# Reshaping an antibody interface against a rubrerythrin domain

The target was a rubrerythrin diiron-binding domain-containing protein from unclassified Planctomycetota.

Target sequence: MKDFQVNSSKENDLKILEQALSLEIEAIKRYHEQHDIVKDPEIHTLLEGLHRNEVDHEKIIREHILRLIGSGSDKIGDK

Starting antibody Fv, numbered sequentially along each chain: VH: QVQLVQSGAEVKKPGASVKVSCKASGYTGILAADHWVRQAPGQGLEWMGYIVPILDYTKYNEKFRGKATMTSDTSASTAYMELSSLRSDDTAVYYCARSPLSKHDLEYWGQGTTVTVSS VL: DIVMTQSPSTLSASVGDRVTITCKASQDIDDYLAWYQQKPGKAPKLLISDATTLQSGVPSRFSGSGSGTEFTLTISSLQPDDFATYFCQQYNSVPLTFGQGTKLEIK

Computed backbone of the complex, before any changes:
Amino acid sequence: MKDFQVNSSKENDLKILEQALSLEIEAIKRYHEQHDIVKDPEIHTLLEGLHRNEVDHEKIIREHILRLIGSGSDKIGDK
Amino acid sequence: QVQLVQSGAEVKKPGASVKVSCKASGYTGILAADHWVRQAPGQGLEWMGYIVPILDYTKYNEKFRGKATMTSDTSASTAYMELSSLRSDDTAVYYCARSPLSKHDLEYWGQGTTVTVSS
Amino acid sequence: DIVMTQSPSTLSASVGDRVTITCKASQDIDDYLAWYQQKPGKAPKLLISDATTLQSGVPSRFSGSGSGTEFTLTISSLQPDDFATYFCQQYNSVPLTFGQGTKLEIK
């Protein structure tokens, strides 16, 4: 017996991950641009750390998206 | 508003290859999937696969694995589909279409590219 | 692969008629079903998504119903612009599959 809620969850999960990915990409771009114009060495170091964290977050989010669309055999985006 | 514009019609001999392009304009979200769909003369629609450019991820209909190769150039907002080892039964109109990755109802379509394979 | 079977294959009707096109899925696809209209020489046009959701700019005489394995496209009062071929498509799982089409012709 098929559970309609399972299919709805995958769609919602992908929408949530898309929103998260968009925010991370925007944050990475923003920190990169701000890094280029900041003069204080301590703020420069802070922005480098924030940039690295957001790059790591983007990577994790991408991995989960790929897992959802590439794992189950008959699910949306699966082969 | 999203628009998909495909490259022009192609006439090829058996054994050749062809590469069809699909240029997108307008915003569809960062996880847009670019699909390829073929329609042989007088026939229905057949899904060939999709590519998600930001993920560098491609999913093929197994029927077309090895026949079709899908790639993209994100900087040019263009998806490509190459057909190899063309045969007369590859004669069809090839459409690109775009959907979000979360749902694959195909809202946006290119105008189609006619590929004719004849000796 | 999920097989989508449409009926009828060809439908003859007059302007003003109410028509119904049926699409059956070989397994449960929830409401992940779309309807398309295609005119000769043109790309398909999305009419309905999620079995029942009318797309922007599509006339309200078009409606969709169903869930699971059986779906219906209804045109409540045919207009001259509605003579075309109609396709259903499932997007529950890969590979995406289309029905074989229903050609709606002038009687």

All structures and binding effects here were computed, and would need experiments to confirm them.

## The CDR3 loops and the target's tail

Against the starting design, VH His104Leu was predicted to win on binding. The histidine had rested against target Ile76, whereas the leucine found no lasting partner and the binder shifted position. The contacts did not explain the gain, but this variant became the baseline.

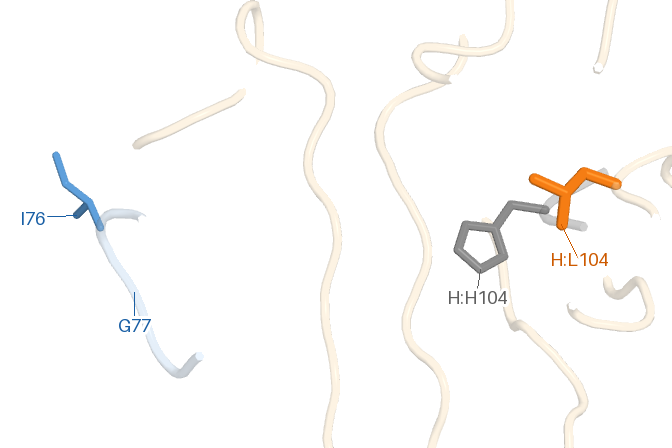
VH His104Leu near target Ile76 and Gly77, with the old side chain gray, the new one orange and target residues blue. The close-ups each come from a single predicted structure, whose polar contacts are dashed; the text goes by what most predictions agree on, which may be fewer bonds.

Carrying VL Asn92Gln and Val94Tyr, the binder was expected to attach more firmly. VL Asn92 had only grazed target Asn7, and VL Val94 had no stable contact. In a shifted pose, VL Gln92 made backbone-to-backbone hydrogen bonds with target Ile76 and Gly77, while VL Tyr94 did so with target Asp74 and packed against Asp74 and Ile76. VL Asp31 also gained a salt bridge to target Lys79. Together the mutations seemed to secure the target's tail, and both were kept.

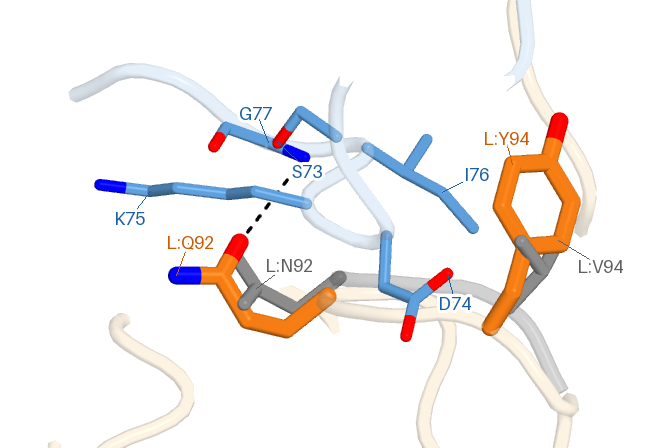
VL Asn92Gln and Val94Tyr beside target Ser73 to Gly77, with the old binder laid onto the new pose.

## The VH loops along the helices

With VH Gly29Leu, Ile30Pro and Leu104Ile, the target was predicted to be held far more weakly. VH Ile30 had hydrogen-bonded through its backbone to target Glu18 and leaned on Leu21 and Ser22. Proline, which has no backbone NH to donate, kept only Ser22. VH Leu29 found no partner, and VH Ile104 merely brushed target Ile76, which the leucine had come to pack against in the baseline.

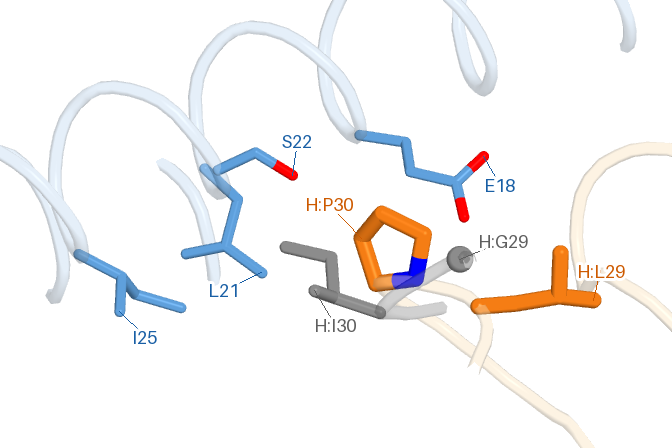
VH Ile30Pro and Gly29Leu beside target Glu18, Leu21, Ser22 and Ile25.

For VH Ile30Pro with VL Ser93Ala and Tyr94Leu, computed affinity fell sharply. The pose moved, and VH positions 30 and 31 both lost their backbone bonds to target Glu18. Neither VL Ala93 nor Leu94 held the tail, so the damage probably came from both regions.

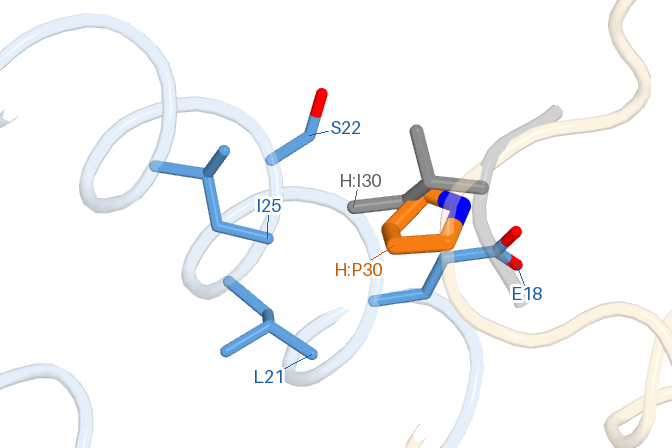
VH Ile30Pro facing target Glu18, Leu21, Ser22 and Ile25.

Against the baseline, VH Gly29Tyr, Leu101Lys and Ser102Leu lost heavily on predicted binding. No reliable pose emerged. VH Leu101 had covered target Ile69, and VH Ser102 had fitted against target Glu11 and Leu14, so a charge on a greasy patch or added bulk may have been responsible.

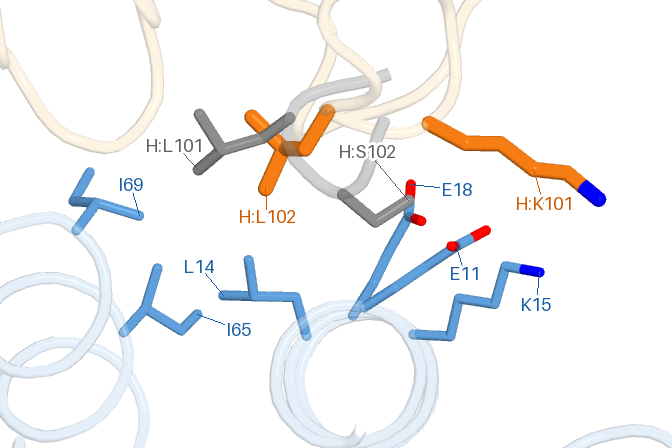
VH Ser102Leu and Leu101Lys laid onto the earlier pose, near target Glu11, Leu14 and Ile69.

Carrying VH Ile54Trp, Tyr57Gln and Leu104Trp, the binder was expected to attach much less firmly. It too could not be placed with confidence. The variant removed the VH Tyr57 ring from target Leu66 and Ile69 and put large indoles at positions that had met target Arg62 and Ile76. Any of these could have spoiled the fit.

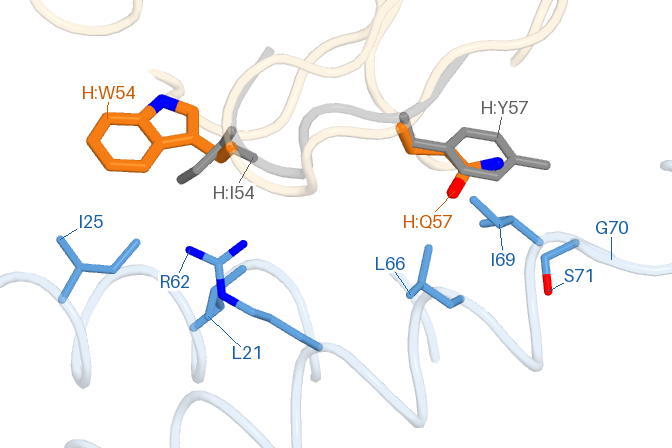
VH Tyr57Gln and Ile54Trp with target Arg62, Leu66 and Ile69.

With VH Ile30Leu and Asp105Glu plus VL Tyr94Val, the modelled hold on the target weakened. VH Leu30 kept the backbone bond to target Glu18 and reached Ile25, while VH position 105 still had no steady contact. VL Val94, however, let go of target Asp74 and Ile76, and neighboring tail contacts disappeared as the pose shifted, a plausible source of the loss.

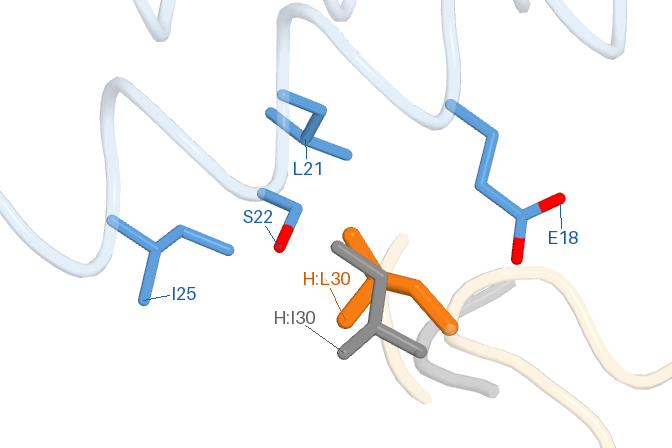
VH Ile30Leu beside target Glu18, Leu21, Ser22 and Ile25.

VH Leu55Trp alone sent predicted affinity steeply down. Leucine had touched just target Leu66, whereas tryptophan also reached Leu21, Arg62 and Ile65 and hydrogen-bonded to Glu58. Yet VH Ile54 lost its backbone bond to target Arg62, and VL Asp31 its salt bridge to target Lys79. The larger ring apparently made its contacts at the expense of the wider fit.

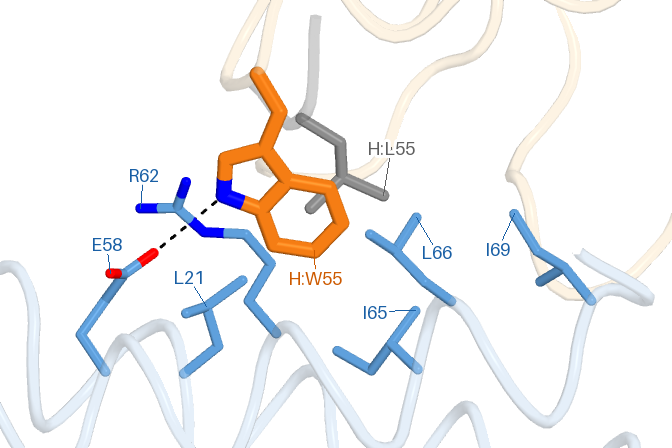
VH Leu55Trp among target Leu21, Glu58, Arg62, Ile65 and Leu66.

Against the baseline, VH Ile30Leu with VL Ser93Ala was predicted to lose on binding. The leucine again added packing on target Glu18 and Ile25, and the alanine skimmed the tail just as serine had. Nothing in these contacts accounted for the decline.

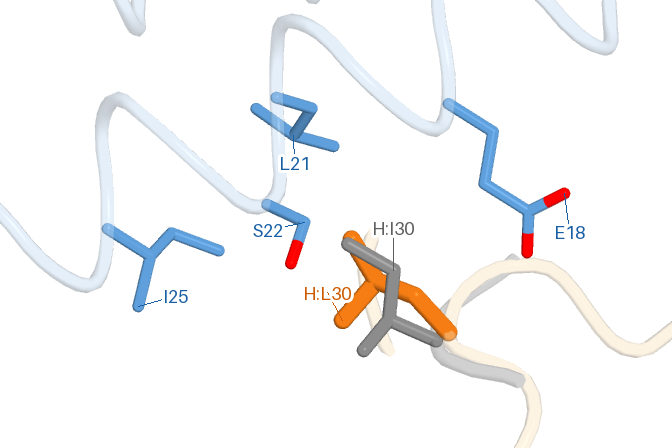
VH Ile30Leu against target Glu18, Leu21, Ser22 and Ile25.

Carrying VH Ile30Leu and Lys103Asp, the binder was expected to attach less firmly. VH Leu30 behaved as before, while VH Asp103 put a negative charge near target Glu11, where lysine had been complementary. Repulsion was a reasonable suspect, although every variant containing VH Leu30 had also fallen short. The baseline remained the second variant.

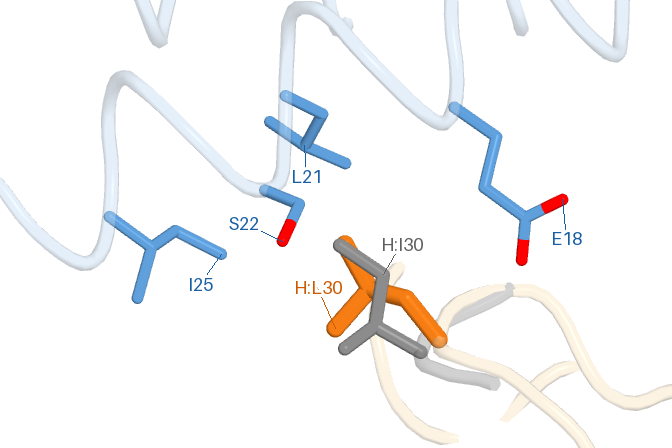
VH Ile30Leu alongside target Glu18, Leu21, Ser22 and Ile25.

## CDR-H3 around target Glu18

With VH Pro100Asn, the target was predicted to be held about equally tightly. Proline had made no lasting contact, whereas asparagine hydrogen-bonded to target Glu18, and VH Leu55 picked up target Ile65. The new bond may only have repaid the cost of taking polar groups out of water. The baseline stayed unchanged.

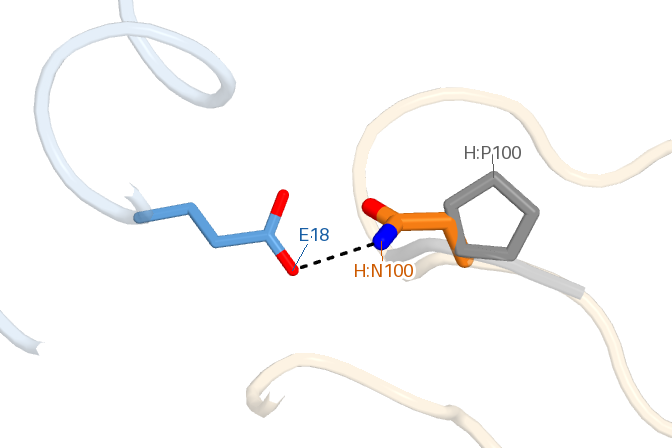
VH Pro100Asn next to target Glu18.

When VH Pro100Asn came with VH Asp105Val and VL Ser93Ala, computed affinity rose. The contacts with target Glu18 and Ile65 reappeared, and VH Lys103 gained a salt bridge to target Glu11, though VL Gln92 lost some packing on the tail. VH Val105 had no steady target contact, and VL Ala93 only glancing ones. Since the asparagine alone had tied, one or both companions presumably helped indirectly. All three entered the baseline.

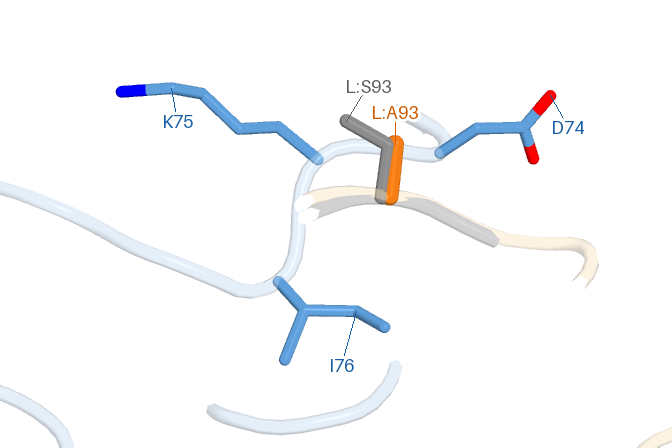
VL Ser93Ala near target Asp74, Lys75 and Ile76.

## The VL tyrosines and the helix contacts

Against this baseline, VH Ile30Pro with VL Tyr94Asn lost on predicted binding. Proline again gave up the backbone bond to target Glu18. VL Asn94 preserved the contacts with target Asp74 and Ile76, but the salt bridge from VL Asp31 to target Lys79 broke. Either mutation could have contributed.

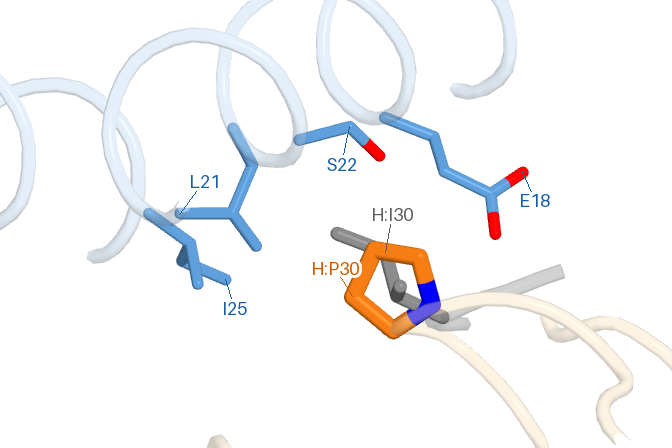
VH Ile30Pro near target Glu18, Leu21, Ser22 and Ile25.

Carrying VH Tyr57Phe and Lys103Asp plus VL Tyr32Phe, the binder was expected to attach far less firmly. VH Phe57 still covered target Leu66 and Ile69, but VH Asp103 forfeited the salt bridge to target Glu11. Lacking a hydroxyl, VL Phe32 lost the bond to the backbone of target Asp78, and it also left Lys79. Lost polar interactions seemed the likeliest explanation.

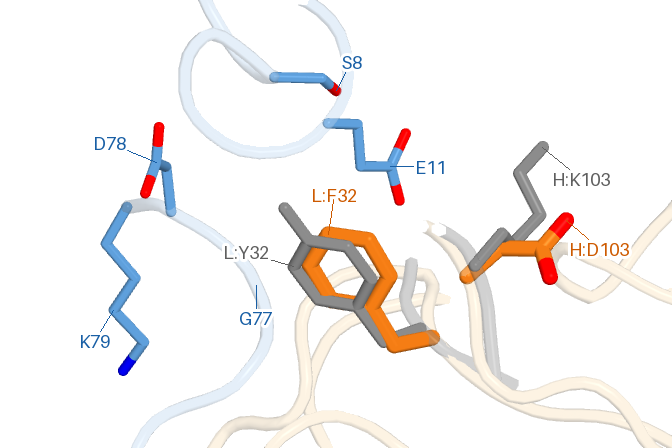
VL Tyr32Phe and VH Lys103Asp with target Glu11, Gly77, Asp78 and Lys79.

With VH Leu101Glu and VL Tyr94Lys, the target was predicted to be held more weakly. The glutamate still lay against target Ile69, probably a poor setting for a charge. The lysine traded target Asp74 and Ile76 for a bond to the Ile69 backbone, and other tail contacts fell away as the binder moved.

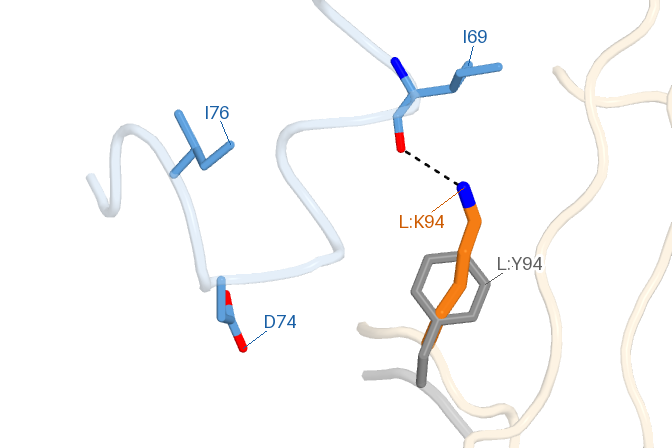
VL Tyr94Lys near target Ile69, Asp74 and Ile76.

## CDR-H2 and the helix bearing target Arg62

For VH Ile54Glu and Ser102Thr with VL Tyr94Phe, modelled affinity dropped sharply. VH Glu54 added a salt bridge to target Arg62, VH Thr102 moved from target Glu11 to Leu14 and Lys15, and VL Phe94 kept the tyrosine's contacts. Meanwhile VH Ile30, Leu31 and Asn100 all lost their hydrogen bonds to target Glu18, which may have outweighed the new charge pair.

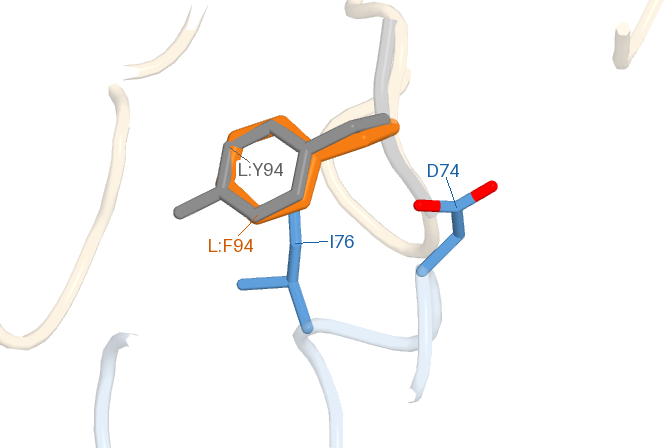
VL Tyr94Phe beside target Asp74 and Ile76.

Against the baseline, VH Leu55Asp was predicted to lose by a wide margin. Leucine had nestled against target Ile65 and Leu66, and with aspartate no trustworthy pose was found. A short, charged side chain presumably could not replace that hydrophobic packing.

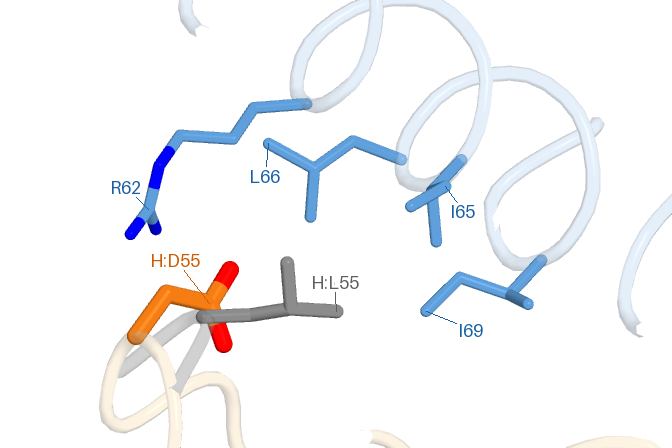
VH Leu55Asp laid onto the earlier pose, near target Arg62, Ile65, Leu66 and Ile69.

## The whole interface

The best design carried VH Pro100Asn, His104Leu and Asp105Val with VL Asn92Gln, Ser93Ala and Val94Tyr. It was predicted to bind far better than the start, with moderate confidence in its modelled interface.

Final sequence: VH: QVQLVQSGAEVKKPGASVKVSCKASGYTGILAADHWVRQAPGQGLEWMGYIVPILDYTKYNEKFRGKATMTSDTSASTAYMELSSLRSDDTAVYYCARSNLSKLVLEYWGQGTTVTVSS VL: DIVMTQSPSTLSASVGDRVTITCKASQDIDDYLAWYQQKPGKAPKLLISDATTLQSGVPSRFSGSGSGTEFTLTISSLQPDDFATYFCQQYQAYPLTFGQGTKLEIK

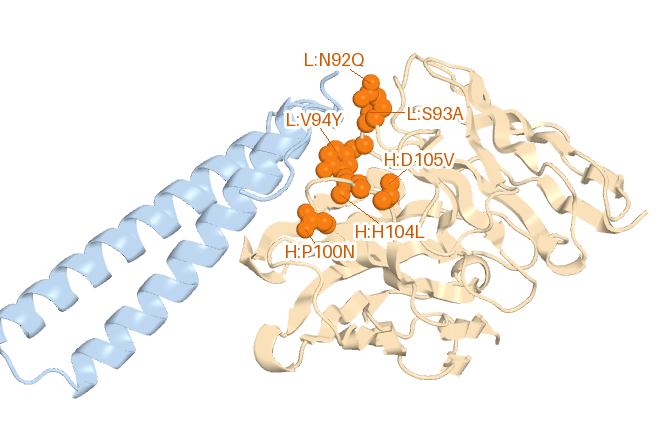
The final complex, with the target pale blue, the binder pale orange and side chains that differ from the start as orange spheres.

On the target's helices, the predictions favored hydrophobic side chains of fitting size: VH Ile30 on target Leu21, and VH Leu31, Leu55, Tyr57 and Leu101 across target Ile65, Leu66 and Ile69. They also favored hydrogen bonds to target Glu18, notably from the backbone of VH positions 30 and 31, and a positive VH Lys103 opposite target Glu11. Along the tail, the preferred arrangement had backbone pairing through VL Gln92 and Tyr94, VH Leu104 on target Ile76, the VL Tyr32 hydroxyl at target Asp78, and an acidic VL Asp31 facing target Lys79.

The clearest things to avoid, each tested alone, were a bulky tryptophan or a charged aspartate at VH position 55. Proline or leucine at VH 30, aspartate at VH 103 and replacements for VL Tyr94 were also disfavored, though only ever alongside other mutations. Overall, the predictions favored keeping both the helices and the tail engaged over adding contacts at any one spot.